Interviewer: How does a binder grip a patch where small hydrophobic side chains sit among acidic groups and exposed backbone? That is the problem on this ferredoxin from Mycobacterium tuberculosis.

The target sequence is: TYVIGSECVDVMDKSCVQECPVDCIYEGARMLYINPDECVDCGACKPACRVEAIYWEGDLPDDQHQHLGDNAAFFHQVLPGRVAPLGSPGGAAAVGPIGVDTPLVAAIPVECP

The starting minibinder, 85 residues long, is: SLEILERLRKMNLSEFEKFYSTLSERELRNIALLLVREAVRKGKMKLPPHMSPEYHADMIMYNIKNGMTAEDVYRMIMKFLKLIQ

In silico complex, binder last:
């Protein structure tokens, strides 16, 4: 699977979304999340990201490894304020913006000057 | 050509690893192209206007050559086959 890392937090460039041929990139509140069960490993999203936040799972930097599990948790765990996991909806367009983040991402400090 | 997809669908990882060791780059690319074309034909993949199925297959081949193990390729193929079932 491809994985979106911390460079996306509070940026949400979204250029990657239109490049995903299976529409497996979903919108949280502070970042985007790739569904690892829907991703077909094509790599089209990676060059589109203007902040270079997207990595193939085998190439994740050491400081980004938490996002491998966290991108998956977005779909497999019950997110704050919801009653069931998202699972694999079959495309982000079918569900629209989710509007919440995983606990890991929500805990990341908001950077301000 | 669809016969290869049905053969692949029936393979476990161990069977795939043996099959994979016999493939040329060209044969693997042809499988990737077939998977992309079937997914597009069934409406399960939508390629951007600047990206042909052939270009997409070449991207897949680039990714395979840049770090994917046989197990990684197997899991990618199984995700494609689930998509186009």
């Amino acid at each position: 699977t491809y994985v979106i890392g911390s460079e996306c937090v509070d940026v949400m460039d979204k250029s990657c979304v239109q490049e995903c041929p299976v529409d497996c990139i979903y919108e949280g509140a502070r970042m985007l999340y790739i569904n690892p069960d829907e991703c077909v490993d094509c790599g089209a999203c990676k060059p589109a990201c203007r902040v270079e936040a997207i990595y193939w799972e085998g190439d994740l930097p050491d400081d980004q490894h938490q996002h491998l599990g966290d991108n998956a948790a977005f779909f497999h765990q019950v997110l704050p304020g919801r009653v069931a996991p998202l699972g694999s909806p079959g495309g982000a367009a079918a569900v629209g913006p989710i509007g919440v983040d995983t606990p890991l991402v929500a805990a990341i400090p908001v950077e301000c000057p | 050509s669809l016969e290869i997809l049905e053969r692949l669908r029936k393979m476990n990882l161990s069977e795939f690893e043996k099959f994979y060791s016999t493939l040329s780059e060209r044969e693997l690319r042809n499988i990737a192209l077939l998977l992309v074309r079937e997914a597009v034909r069934k409406g399960k993949m939508k390629l951007p206007p600047h990206m042909s199925p052939e270009y997409h297959a070449d991207m897949i081949m680039y990714n395979i050559k840049n770090g994917m193990t046989a197990e990684d390729v197997y899991r990618m193929i199984m995700k494609f086959l689930k998509l186009i079932q």

Designer: It has to cover the nonpolar spots while giving polar groups partners to replace the water they lose. Here a binder loop lies by the target's Glu19 and Pro21, while helices 4 and 5 meet the target loop around Val40 and Asp41. All the structures and changes in binding are predictions, not measurements.

Interviewer: What does Leu83Val do in helix 5?

Designer: Predicted affinity is about the same, so the starting design remains the baseline. Leucine grazes the target's Val22 and Val40. Valine settles against Val22, but binder Asp72 loses contact with target Trp56.

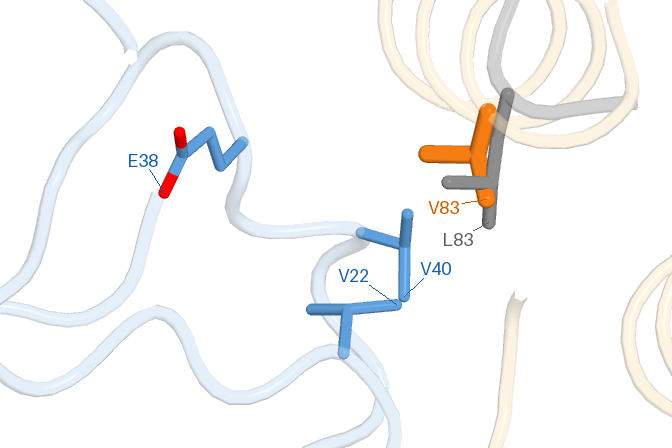
Leu83Val near target Val22, Glu38 and Val40, with the old side chain gray, the new one orange and target residues blue. Each close-up shows one of several predicted models, with close polar atoms joined by dashes; some don't hold up in repeat predictions, and the text doesn't count them.

Interviewer: And Asn63Leu in helix 4?

Designer: Predicted affinity hardly moves, and the swap is dropped. Asparagine hydrogen-bonds to the target's Tyr2 and the backbone of its Asp41 and Cys42. Leucine instead rests against its Tyr2, Asp41 and Trp56, so packing may roughly repay the lost bonds.

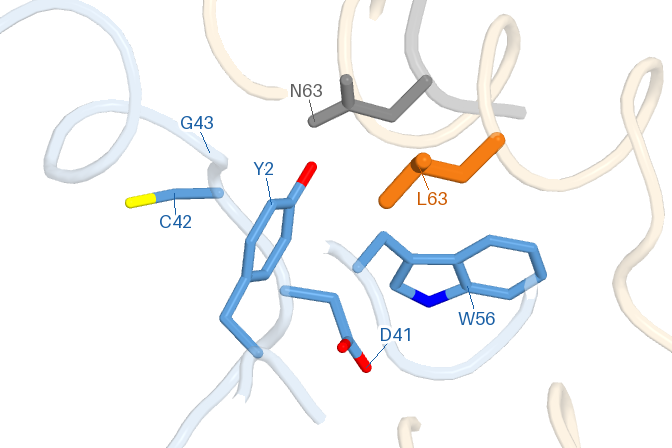
Asn63Leu with target Tyr2, Asp41, Cys42, Gly43 and Trp56.

Interviewer: What about Met45Trp in the binder loop?

Designer: Predicted affinity increases, making this variant the baseline. Methionine contacts the target's Pro21, whereas tryptophan spans Pro21, Val22 and Val40. In this setting, the broad ring probably shields more hydrophobic surface from water.

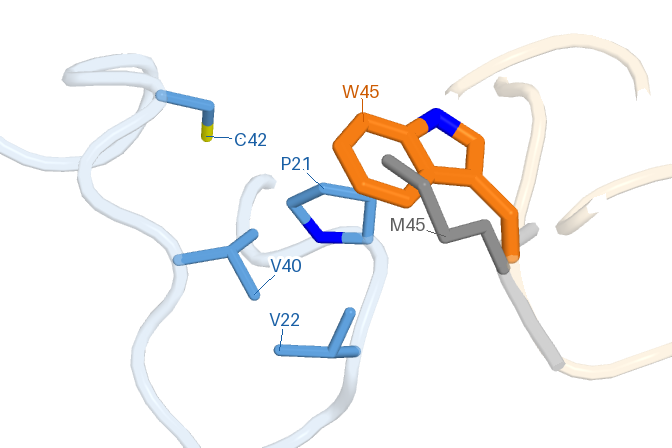
Met45Trp with target Pro21, Val22, Val40 and Cys42.

Interviewer: How does Met68Arg fare, in the loop before helix 5?

Designer: It is predicted to stabilize the complex and is carried forward. Arginine preserves methionine's contact with target Trp56 and adds a hydrogen bond to target Tyr2. A long stem with a polar tip seems to suit this aromatic pair.

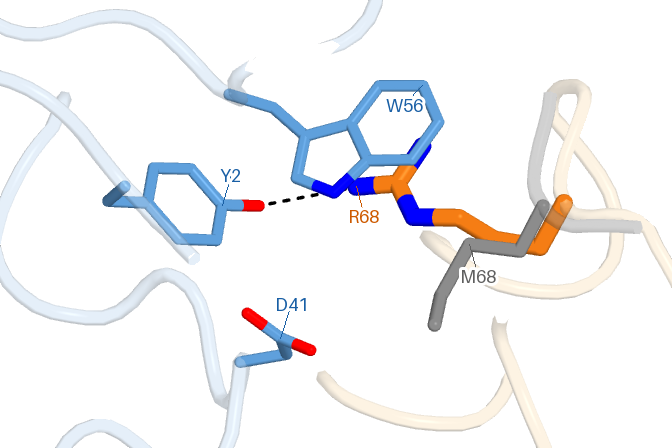
Met68Arg with target Tyr2, Asp41 and Trp56.

Interviewer: What happens with the loop swap Lys44Phe?

Designer: Predicted affinity falls, so lysine stays. Both side chains only brush the target's Pro21 and Val22. Binder Asn63 loses its hydrogen bond to target Tyr2, but other contacts form, and the cause is unclear.

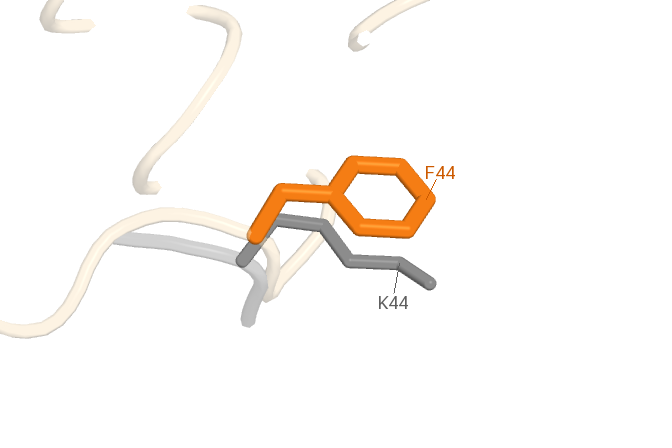
Lys44Phe, with no target residue near enough to be drawn.

Interviewer: And His56Ile in helix 4?

Designer: Predicted affinity falls sharply, and the swap is discarded. A faint contact with target Pro21 gives way to a faint one with Cys42. Elsewhere, binder Lys46 loses its packing against target Pro21 and its salt bridge to Asp23, and binder Ile60 leaves target Cys42. Isoleucine branches close to the backbone, which might disturb how the helix sits.

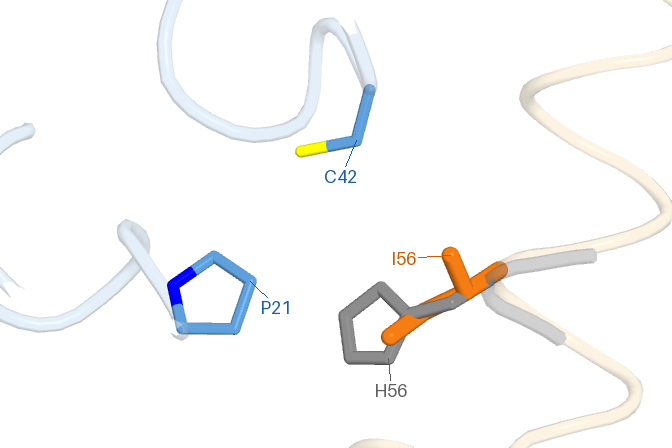
His56Ile with target Pro21 and Cys42.

Interviewer: What does His56Tyr do at the same position?

Designer: Predicted affinity rises slightly, and tyrosine joins the baseline. Like histidine it skims target Pro21, and it also just reaches Ala44. A flat ring may fit here, though such light contacts explain little.

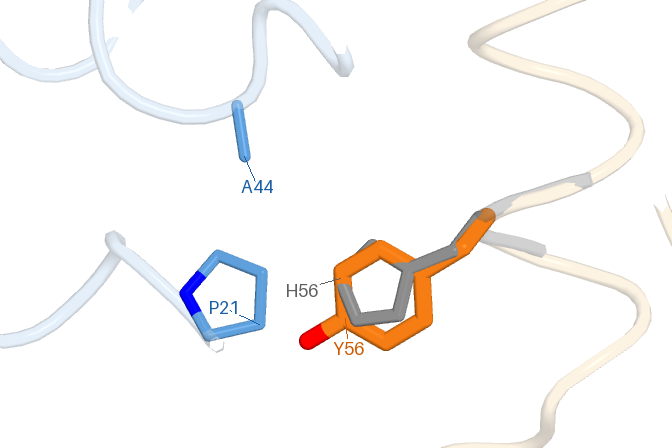
His56Tyr with target Pro21 and Ala44.

Interviewer: Back before helix 5, what about Arg68Ile?

Designer: It is predicted to destabilize the complex greatly, so arginine remains. Isoleucine still lies against target Trp56 but cannot hydrogen-bond to Tyr2, and binder Asn63 loses its bond to the backbone of target Cys42. Methionine and isoleucine both trail arginine, suggesting that its polar tip matters.

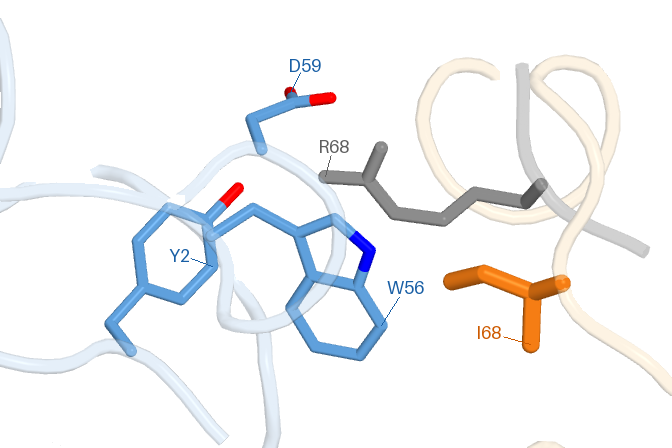
Arg68Ile with target Tyr2, Trp56 and Asp59.

Interviewer: How does Met76Gln turn out in helix 5?

Designer: Predicted affinity increases, and the swap is kept. Glutamine lies against target Asp41 as methionine does, but adds hydrogen bonds to the backbone of target Val40 and Asp41. Its amide probably satisfies polar groups that methionine can only cover.

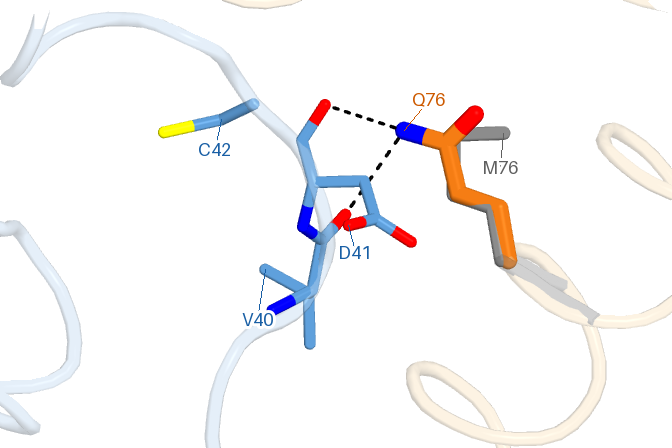
Met76Gln with target Val40, Asp41 and Cys42.

Interviewer: And the loop swap Met51Arg?

Designer: Predicted affinity decreases slightly, leaving the baseline as it is. Methionine has no lasting target contact, while arginine forms a salt bridge with target Glu19. However, binder Trp45, Lys46 and Ile60 lose packing against target Val22, Pro21 and Cys42, respectively, which may outweigh the bridge and the other new contacts.

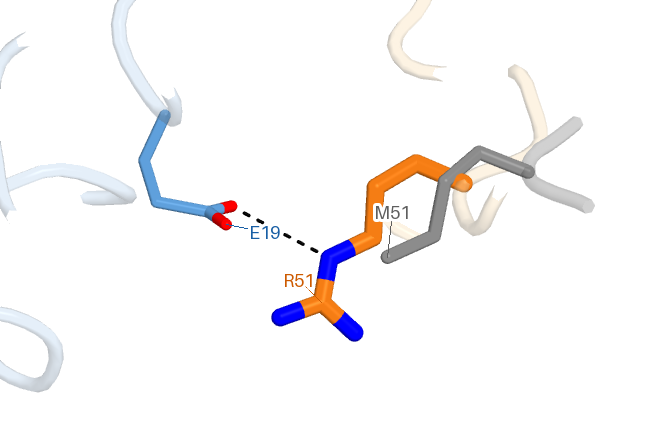
Met51Arg with target Glu19.

Interviewer: What comes of Phe80Tyr in helix 5?

Designer: There is a large fall in predicted affinity, so phenylalanine stays. Both rings contact target Val40, and tyrosine also hydrogen-bonds to its backbone. Meanwhile binder Trp45, Lys46 and Met59 lose packing against target Val22, Pro21 and Cys42. Accommodating the hydroxyl may shift the interface at a cost the bond cannot repay.

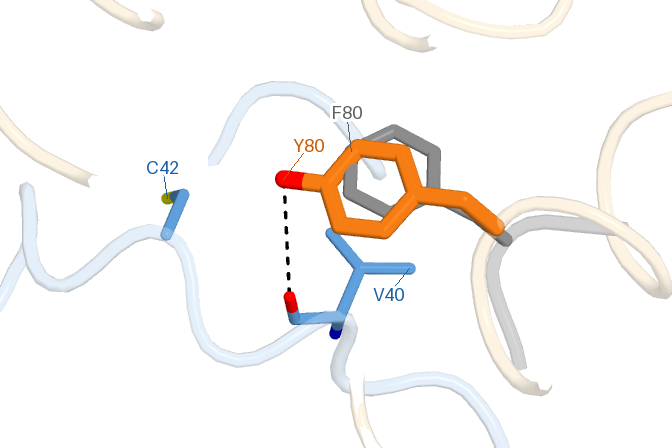
Phe80Tyr with target Val40 and Cys42.

Interviewer: What about Trp45Met and Met51Arg together in the loop?

Designer: Predicted affinity rises, and both enter the baseline. Met45 gives up tryptophan's contact with target Val40 but holds Pro21 and Val22. Arg51 bridges to target Glu19, binder His50 hydrogen-bonds to that same residue, and binder Tyr56 bonds to its backbone.

Neither swap can take the credit alone: in the earlier single swaps, tryptophan beats methionine at 45, and arginine at 51 is slightly unfavorable. Perhaps the more flexible methionine lets the loop settle around the salt bridge.

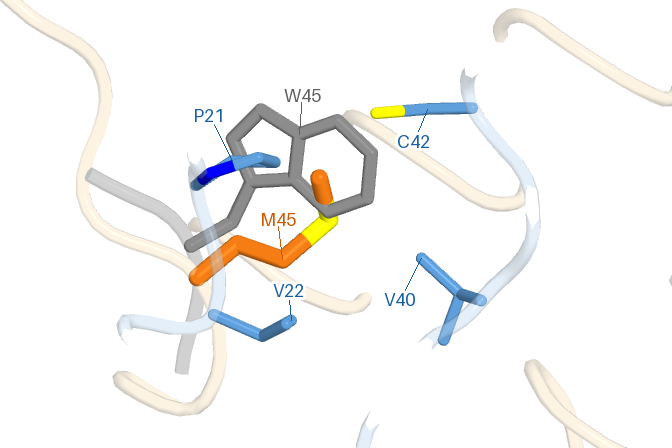
Trp45Met with target Pro21, Val22, Val40 and Cys42.

Interviewer: What does Lys46Phe do in that loop?

Designer: Predicted affinity is essentially unchanged, and lysine is retained. Either residue makes a hydrogen bond from its backbone to that of target Pro21, which may be why the side chain matters little.

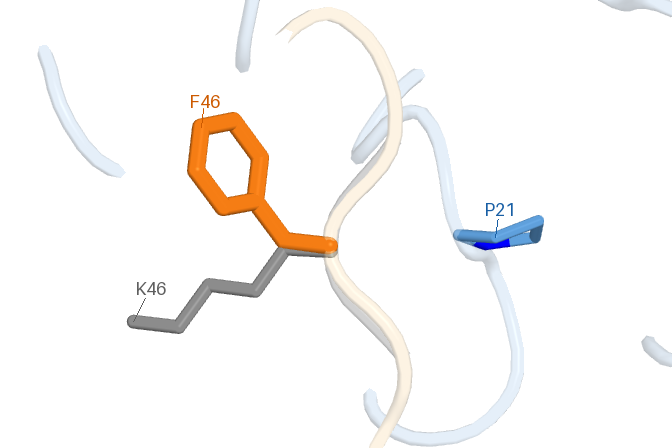
Lys46Phe with target Pro21.

Interviewer: And Tyr56His, restoring the original residue in helix 4?

Designer: A slight decrease in predicted affinity keeps tyrosine in place. Histidine holds on to target Pro21 but loses the packing against Cys42 and Ala44 and the bond to Glu19's backbone. Tyrosine's longer reach appears modestly useful.

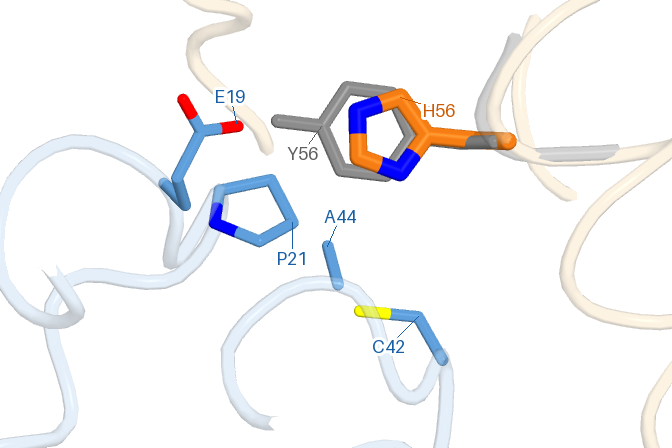
Tyr56His with target Glu19, Pro21, Cys42 and Ala44.

Interviewer: How does the loop swap Leu47Trp fare?

Designer: Predicted affinity stays about level, and the baseline stands. Both residues scarcely reach target Pro21, so the extra bulk seems to find little to cover.

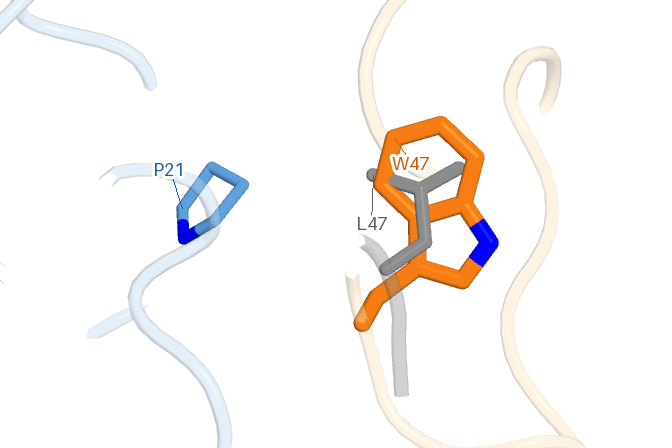
Leu47Trp with target Pro21.

Interviewer: Which design comes out best overall?

Designer: The variant carrying Met51Arg, His56Tyr, Met68Arg and Met76Gln, with methionine back at 45. Its predicted affinity is far higher than the starting design's, and its interface is modelled with confidence.

Its sequence is: SLEILERLRKMNLSEFEKFYSTLSERELRNIALLLVREAVRKGKMKLPPHRSPEYYADMIMYNIKNGRTAEDVYRQIMKFLKLIQ

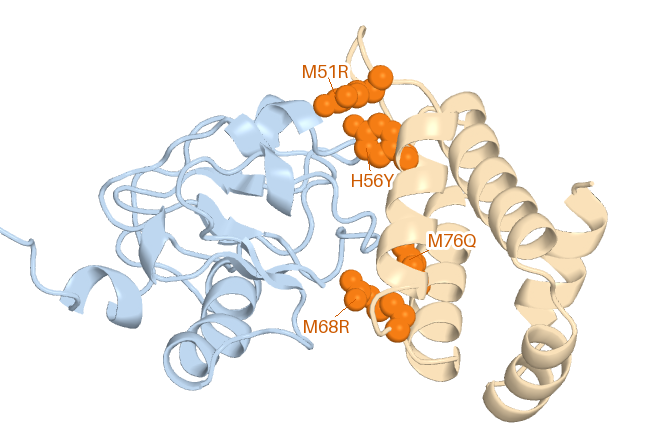
The final complex, with the target pale blue, the binder pale orange and side chains that differ from the start as orange spheres.

Interviewer: So what does this target want from a binder?

Designer: The predictions favor nonpolar cover for the target's Pro21, Val22 and Val40, supplied by binder Met45 and Phe80, with binder Met59 and Ile60 along the target's Cys42 to Ala44. Binder position 56 does best with an aromatic ring, tyrosine by a small margin.

Around that cover, they favor polar side chains that also pack: binder Gln76 at the backbone of target Val40 and Asp41, and binder Arg68 at target Tyr2 and Trp56. Binder Lys79 and Arg51 pair with target Asp41 and Glu19, though Lys79 is never varied and Arg51 is favored only alongside Met45.

They argue against isoleucine at binder positions 56 and 68, phenylalanine at 44 and tyrosine at 80. A new hydrogen bond or salt bridge is no guarantee of higher predicted affinity, so weigh each against the packing lost around it.